# A minibinder for acyl-CoA thioesterase

Acyl-CoA thioesterase, the target: MSEDAKPVSASRLVLAQEMTPQDANPAGNVHGGNIMKLADSAAGVVSIRHSGRNCVTAAVDHFEFHAPVYVGNLVTLYASLNYVGRTSMEVGVRVEAEDPRTGKKTHTNSSYILMVALDDDGRPVEVPRLILETEEDRRRNEKARQRAIARRERKVRGTPDANPGTR

Starting binder: MRYLERALDRVFSFALERSGGELSPAAQARQRRRMFRALYADGATDEAEIRRRMRNIGRALLQAVFGPDDRIDEIIDRLERAAR

Co-folded model of the target and the binder:
Amino acid sequence: MSEDAKPVSASRLVLAQEMTPQDANPAGNVHGGNIMKLADSAAGVVSIRHSGRNCVTAAVDHFEFHAPVYVGNLVTLYASLNYVGRTSMEVGVRVEAEDPRTGKKTHTNSSYILMVALDDDGRPVEVPRLILETEEDRRRNEKARQRAIARRERKVRGTPDANPGTR
Amino acid sequence: MRYLERALDRVFSFALERSGGELSPAAQARQRRRMFRALYADGATDEAEIRRRMRNIGRALLQAVFGPDDRIDEIIDRLERAAR
Repeated sequence: MSEDAKPVSASRLVLAQEMTPQDANPAGNVHGGNIMKLADSAAGVVSIRHSGRNCVTAAVDHFEFHAPVYVGNLVTLYASLNYVGRTSMEVGVRVEAEDPRTGKKTHTNSSYILMVALDDDGRPVEVPRLILETEEDRRRNEKARQRAIARRERKVRGTPDANPGTR
Repeated sequence: MRYLERALDRVFSFALERSGGELSPAAQARQRRRMFRALYADGATDEAEIRRRMRNIGRALLQAVFGPDDRIDEIIDRLERAAR
């Protein structure tokens, strides 16, 4: 059995924080940048849990806000691995805002954050494989694979000769 | 040695911009902490060693986004020069 494989559930993180006036403009609308900060932090934790290594953010895809977030909302971030390459990991982060007085929850955004595991010399290091346990895990994994392909296709069109046998 | 931090920050900004992504300044600050922790791992103080690490991390970022490409070292060279 390979110790180099871990399930999605082993690194999953739920992070929750009440939004305060410090997080918002004077009108009470929370700055999206504060949500982005929490999402990047959550992705860091998930990737470190999986790899056991220091991890750095290499790319962010699809970080759009679908609904406003207000002071007093409870913001919950659901972060889990969608896809694992050899040294890289895509963390999906779903963000919900809840008005705790009413219990009304709204999906505010999702983001897909590409993390790379590093050794002490700053070189990329292999990470454990990802075990897909549920149909939702498999669905998210397939979508993440498509995002990785699209990213690589962009690189091929915009850069000089890549070795056609790689990736 | 601050130029090596600037160089790495420029590499990260380049990778983020070319991938079409965006991070808020606060999120970028957290990413900088992780990158600089890697840069100074084990209490490194030797400039040549820190420079090697800057280039290693820069390569890791660009390769994760773009895949292997022999122009990656050229890009890092340009961004390092701009940071000096």

All structures and outcomes here are model predictions, plausible but untested by experiment.

## The binder's helices and the target's central strand

The first variant, p.Arg30Asn + p.Ala60Glu, came out far behind the starting binder in the prediction. On helix 2, binder Arg30 had hydrogen-bonded to target Ser41, which the shorter asparagine only grazed. On helix 3, Glu60 gained a hydrogen bond to target Thr87 but put a charge against nonpolar Val116 and Pro124. Either swap could have been costly, and the starting binder remained the working design.

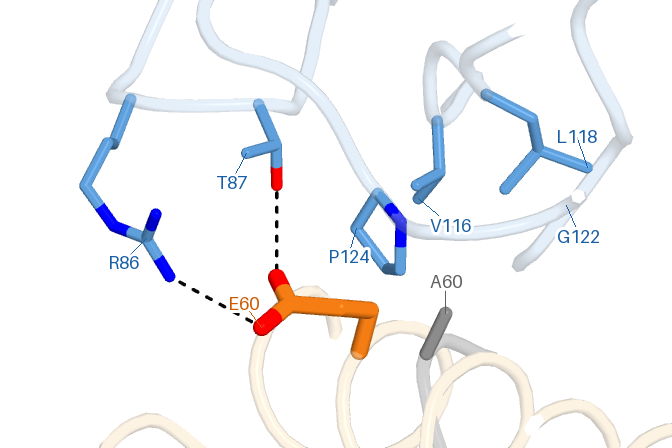
The p.Ala60Glu swap near target Thr87, Val116 and Pro124, with the old side chain gray, the new one orange and target residues blue. Each close-up shows one of several predicted models, with close polar atoms joined by dashes; the text counts only contacts that most of the models share.

The variant p.Ser19Trp + p.Gly21Phe + p.Ala27Met was predicted to bind far more weakly. All three larger side chains settled against target Val60. Binder position 19 lost its backbone hydrogen bond to target Arg154, and binder Ser24 lost its hold on target Gly33 and Met36, suggesting that the bulk displaced the loop after helix 1.

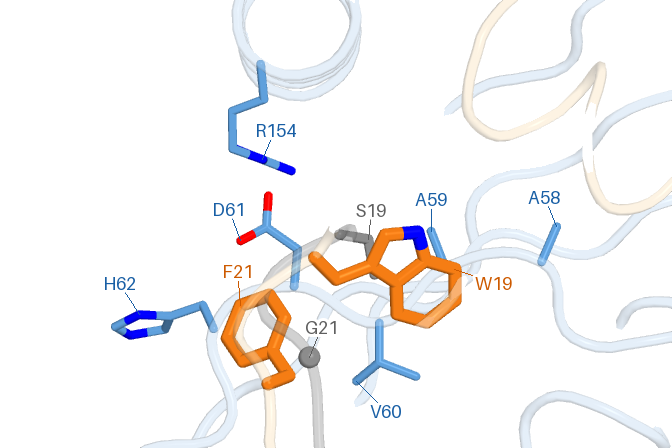
The p.Ser19Trp and p.Gly21Phe swaps beside target Ala59, Val60 and Asp61.

With p.Ala38Leu, predicted affinity increased. Alanine on helix 2 had hardly reached target Asn54 and Leu118, whereas leucine packed against both, probably filling spare room with nonpolar surface. This variant became the working design.

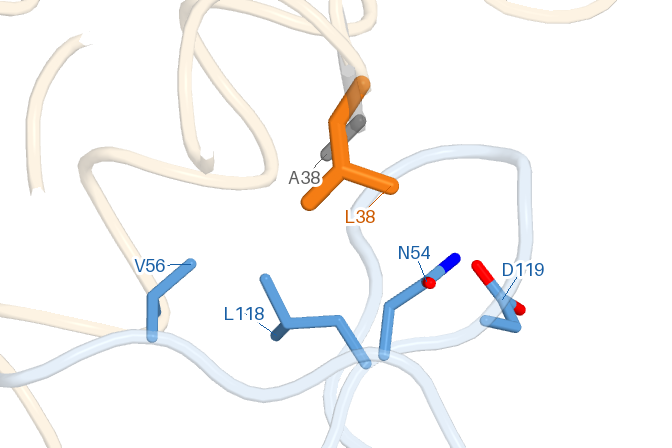
The p.Ala38Leu swap near target Asn54, Val56 and Leu118.

Next, p.Phe12Ile + p.Ala26Leu + p.Arg30Lys was predicted to destabilize the complex greatly. Binder Ile12 lost phenylalanine's faint touch on target Thr57, and Leu26 sat more loosely against target Lys37 than alanine had. Lys30 hydrogen-bonded to target Ser41, but binder Arg34 lost hydrogen bonds to target Asp40 and Thr57, so the disturbance seemed to spread along helix 2.

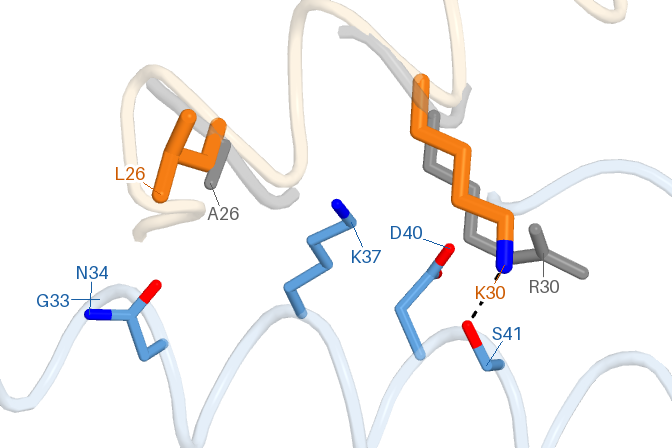
The p.Arg30Lys and p.Ala26Leu swaps facing target Lys37, Asp40 and Ser41.

The pair p.Gln31Met + p.Pro68Lys came out behind in the prediction. Binder Gln31 had hydrogen-bonded to the backbone of target Thr57. Methionine still packed there but could not donate that bond, a plausible cause of the decline. In the loop after helix 3, Lys68 lost proline's marginal contact with target Lys155.

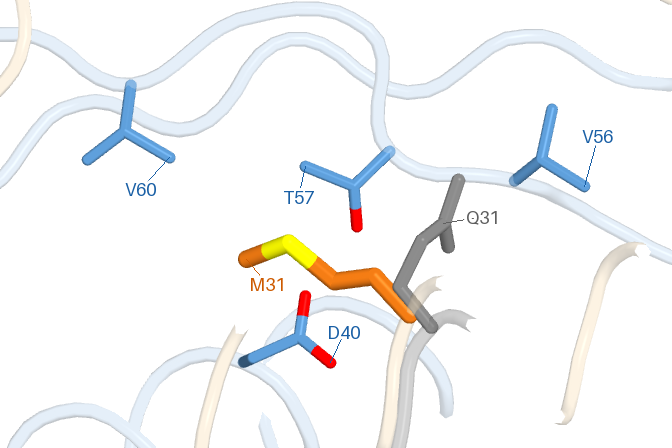
The p.Gln31Met swap beside target Asp40, Val56 and Thr57.

Predicted affinity decreased sharply with p.Ala60Val + p.Asp69Val + p.Leu79Ile. The binder's new valine at 60 added packing on target Val116, but binder Leu38 slipped off target Leu118. Removing binder Asp69 broke a salt bridge to target Lys155, and Ile79 on helix 4 made no lasting contact. Crowding or the lost charge pair may have been responsible.

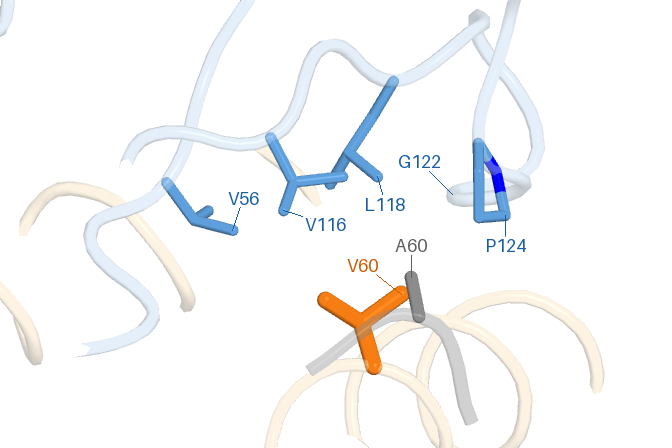
The p.Ala60Val swap near target Val116, Leu118 and Pro124.

## The target's acidic loop and basic tail

The variant p.Ala15Met + p.Arg53His fell far behind in the prediction. Binder Ala15 on helix 1 had lain near target Ala58, and Arg53 on helix 3 had formed a salt bridge with target Asp121, which a mostly neutral histidine would struggle to keep. The variant could not be placed reliably, so its contacts were unknown.

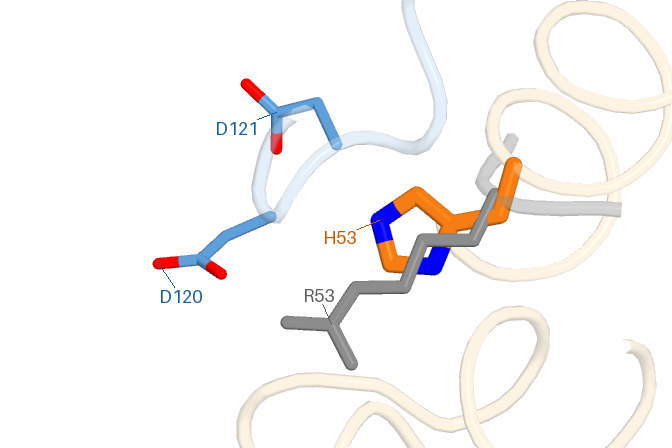
The p.Arg53His swap beside target Asp120 and Asp121.

Much weaker binding was predicted for p.Phe14Tyr + p.Gln31Leu + p.Asp69Ile. Binder Phe14 had rested on target Pro160 and Asp161. The other swaps removed the polar groups that bonded to target Thr57 and Lys155, a possible explanation, although the variant's position on the target was uncertain.

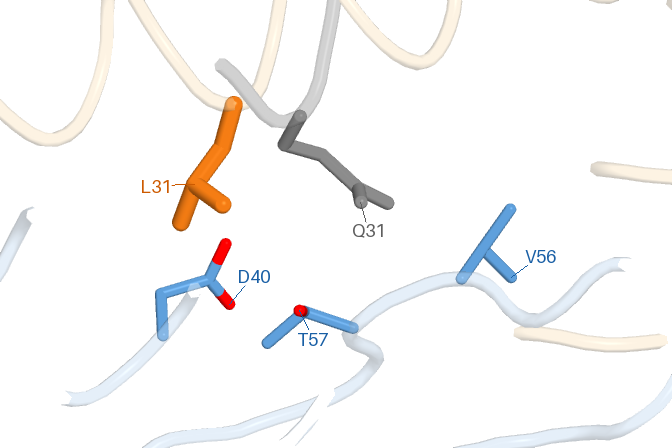
The p.Gln31Leu swap near target Asp40, Val56 and Thr57.

The swaps p.Asn56Tyr + p.Leu61Tyr + p.Leu79Tyr were predicted to destabilize the complex severely. Binder Asn56 had hydrogen-bonded to the backbone of target Asp121, Leu61 had packed on target Ala58, and Leu79 had skimmed the target's tail. The rings may have been too large for helix 3, but no trustworthy arrangement emerged to show it.

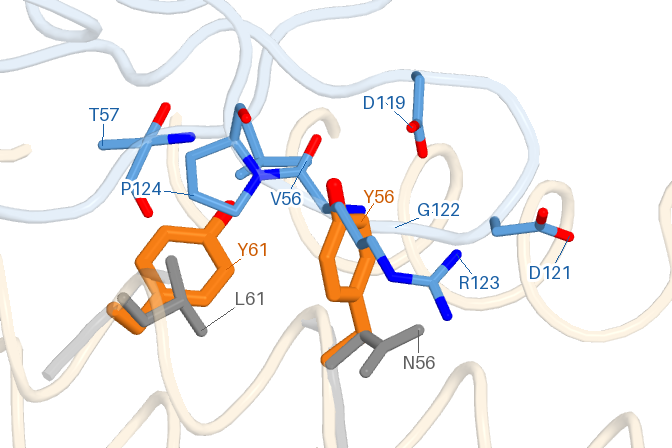
The p.Asn56Tyr and p.Leu61Tyr swaps laid onto the working design's pose, near target Val56, Thr57, Asp121 and Gly122.

For p.Leu23Ala + p.Phe66Tyr, predicted affinity dropped steeply. Binder Leu23 had reached from its loop to target Val60, while alanine merely brushed target Met36. Tyr66, at the end of helix 3, packed on target Lys155 and Val156 but lacked the earlier backbone hydrogen bond to Lys155. Both losses could have mattered.

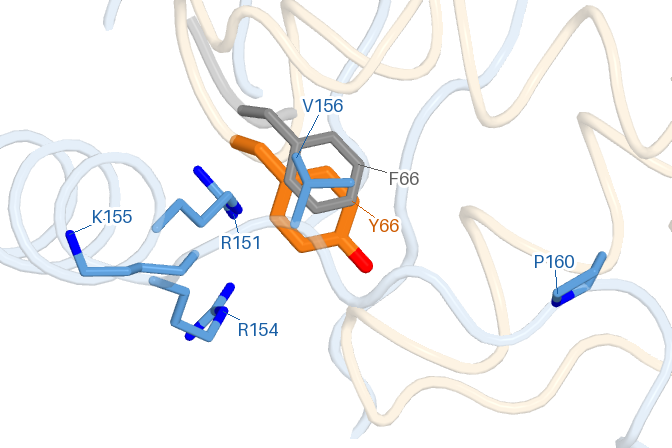
The p.Phe66Tyr swap among target Arg154, Lys155 and Val156.

The variant p.Ala15Tyr + p.Ala64Thr was predicted to bind much more weakly. Both binder alanines had sat near target Ala58, with Ala64 also near target Leu114 and Val116. Those gaps may have been too narrow for larger residues, though the model settled on no dependable placement.

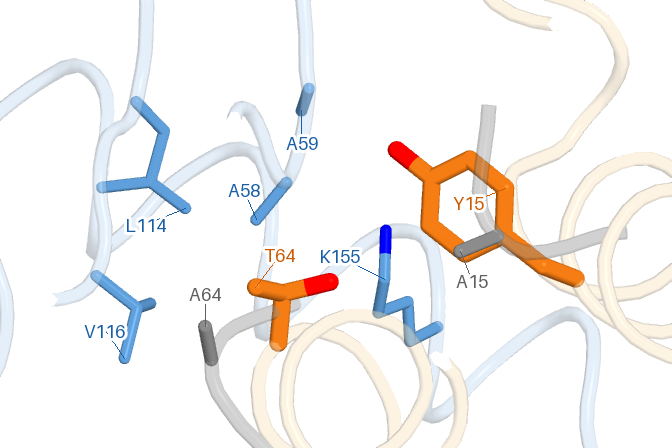
The p.Ala64Thr and p.Ala15Tyr swaps near target Ala58, Leu114 and Val116.

## Helices 2 and 3 around target Val56 and Asp120

The pair p.Arg34Ile + p.Ala41Arg came out ahead in the prediction. Binder Ile34 gave up arginine's salt bridge to target Asp40 and hydrogen bond to Thr57, lying lightly against target Cys55 and Val56. However, binder Arg30 now formed a salt bridge with Asp40, and Gln31 hydrogen-bonded to it. In the loop after helix 2, Arg41 packed on target Asp120, whose charge should suit it. Neighbors apparently covered for the lost arginine, though neither swap could be credited alone. Both entered the working design.

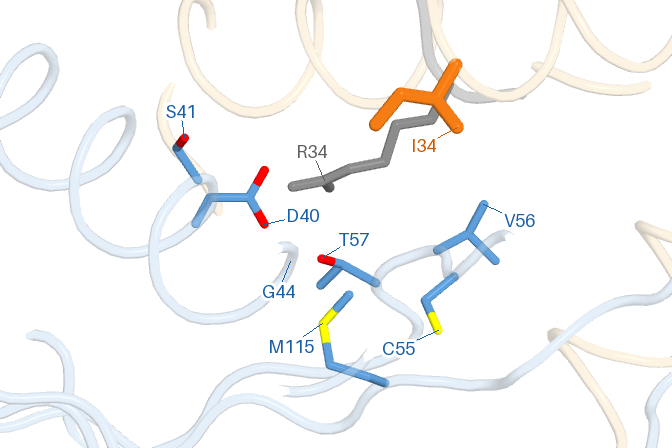
The p.Arg34Ile swap beside target Asp40, Cys55, Val56 and Thr57.

With p.Glu22Phe + p.Asn56Arg, the complex was predicted to be much less stable. Phe22, in the binder's first loop, gained packing on target His62. Arg56 kept the hydrogen bond to target Asp121 but brought positive charge near target Arg123, and binder Ile57 lost its backbone hydrogen bond to target Gly122. Repulsion may have pushed this loop of the target away.

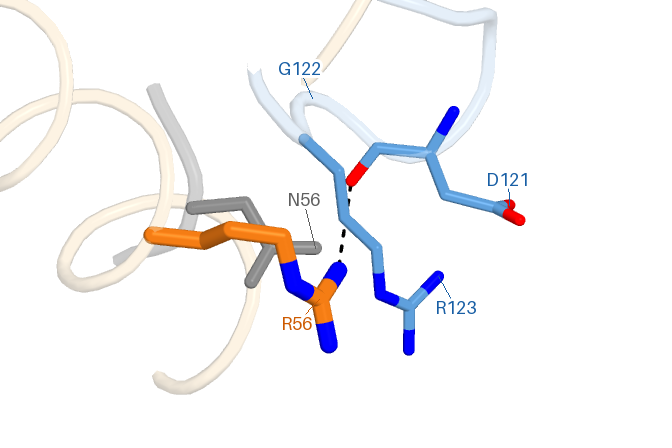
The p.Asn56Arg swap against target Asp121, Gly122 and Arg123.

Predicted affinity was essentially unchanged by p.Leu38Ile + p.Ile57Leu + p.Gln63Arg. Binder positions 38 and 57 both left target Leu118, with Ile38 shifting to target Asp121 and Leu57 keeping its packing on Gly122. Arg63 made no lasting contact. New packing of binder Ile34 on target Val56 may have compensated, and the working design stayed as it was.

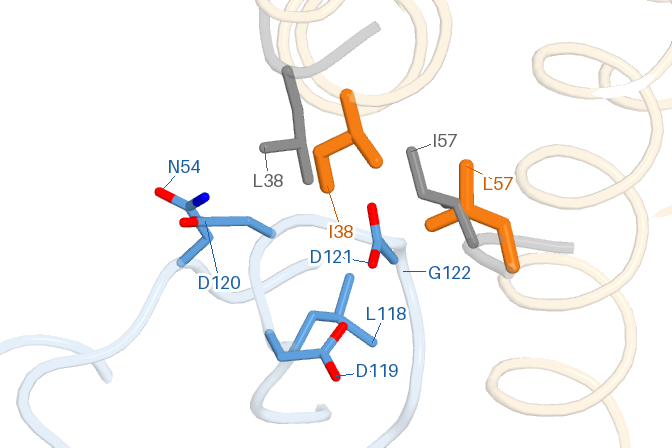
The p.Leu38Ile and p.Ile57Leu swaps around target Leu118, Asp121 and Gly122.

## Helix 1 and the edges of the interface

The variant p.Phe12Met + p.Gln63Phe was predicted to bind far more weakly. The original binder residues had only grazed target Thr57 and Pro124, respectively, and neither replacement held a contact. Binder Ser24 lost its hydrogen bond to target Gly33, but the local contacts did not explain so large a decline.

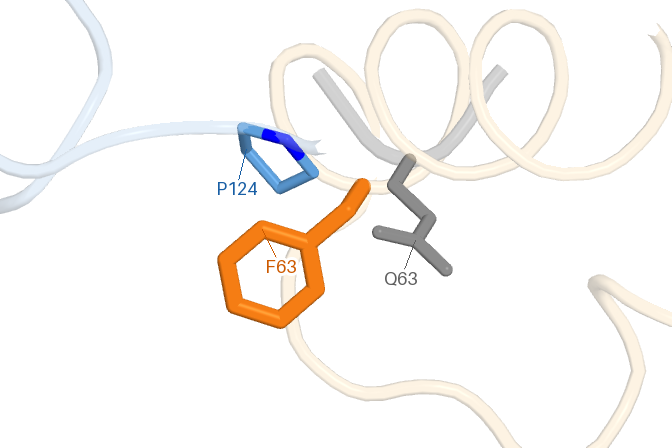
The p.Gln63Phe swap near target Pro124.

Tighter binding was predicted for p.Phe12His + p.Leu16Ile + p.Ile75Thr. Binder His12 hydrogen-bonded to the backbone of target Thr57, which phenylalanine, isoleucine and methionine side chains could not do. Ile16 extended leucine's packing on target Ala59 to Ala58, and Thr75 gave helix 4 a new contact with target Val156. Any of these could have contributed, and all three joined the working design.

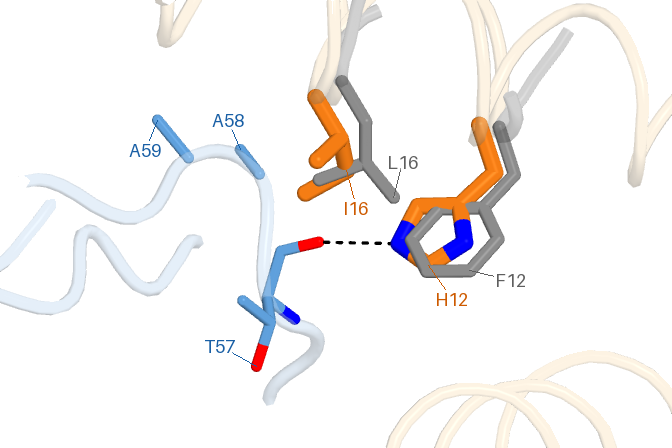
The p.Leu16Ile and p.Phe12His swaps along target Thr57, Ala58 and Ala59.

Predicted affinity decreased with p.Arg53His + p.Arg78Trp. Binder position 53 lay at the fringe of target Asp121 before and after, and position 78 on helix 4 held no contact in either form. Binder Leu38 and Ile57 lost packing on target Asp120 and Gly122, respectively, perhaps because less positive charge faced that acidic loop.

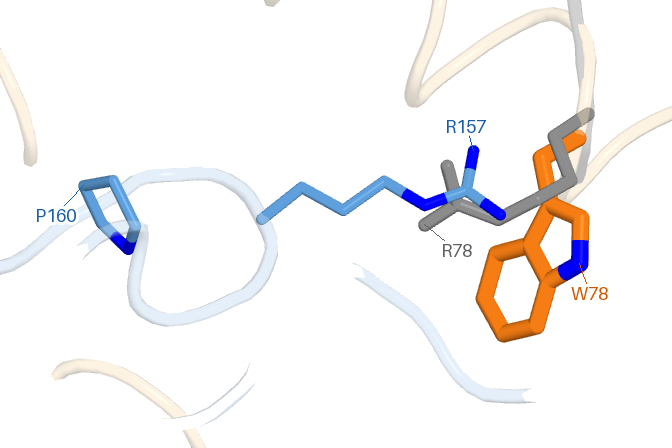
The p.Arg78Trp swap with target Arg157 and Pro160.

The variant p.Ser19Arg + p.Ser24Thr + p.Leu38Met came out behind in the prediction. Binder Arg19 gained a salt bridge to target Asp61 but approached the like charges of target Arg151 and Arg154 and lost the backbone hydrogen bond to Arg154. Thr24 kept serine's contacts, while Met38 held target Leu118 and traded Asp120 and Gly122 for Asn54. Repulsion or looser loop packing may have outweighed the new bridge.

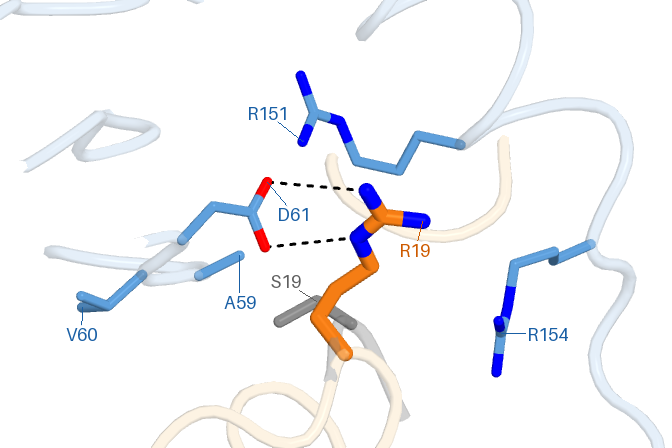
The p.Ser19Arg swap among target Asp61, Arg151 and Arg154.

## The whole interface

The best design carried p.Phe12His + p.Leu16Ile + p.Arg34Ile + p.Ala38Leu + p.Ala41Arg + p.Ile75Thr. It came out far ahead of the starting binder in the prediction, with a confidently modelled interface.

Final binder: MRYLERALDRVHSFAIERSGGELSPAAQARQRRIMFRLLYRDGATDEAEIRRRMRNIGRALLQAVFGPDDRIDETIDRLERAAR

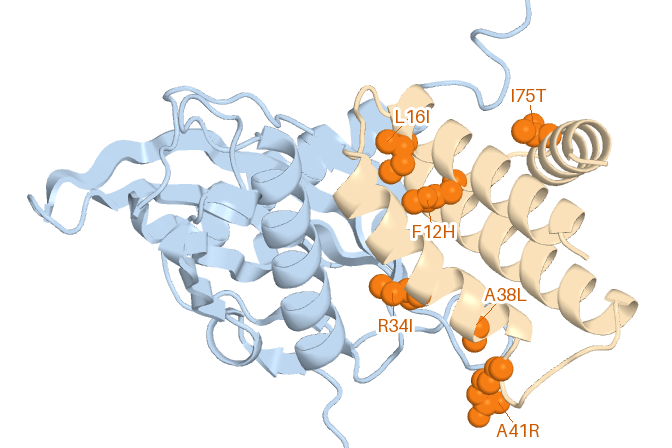
The final complex, with the target pale blue, the binder pale orange and side chains that differ from the start as orange spheres.

The predictions favored nonpolar packing along the target's Val56–Val60 strand, supplied by binder Ile16, Leu23, Ile34, Leu61 and Val65, with hydrogen-bond donors at binder positions 12 and 31 for the backbone of target Thr57. Target Asp40 was served by binder Arg30 and Gln31. Around target Leu118–Gly122, the favored set was aliphatic side chains at binder positions 38 and 57, neutral Asn56, and arginines at 41 and 53. Binder Phe14, Phe66 and Thr75 gathered on target Val156. The clearest single gain came from extending Ala38 to leucine.

The predictions disfavored enlarging binder positions 15, 19, 60 and 64, shortening Leu23, replacing Gln31 or Asp69 with nonpolar residues, and placing positive charge near target Arg123, Arg151 or Arg154. Those swaps were all tried alongside others, so each warning remained an inference.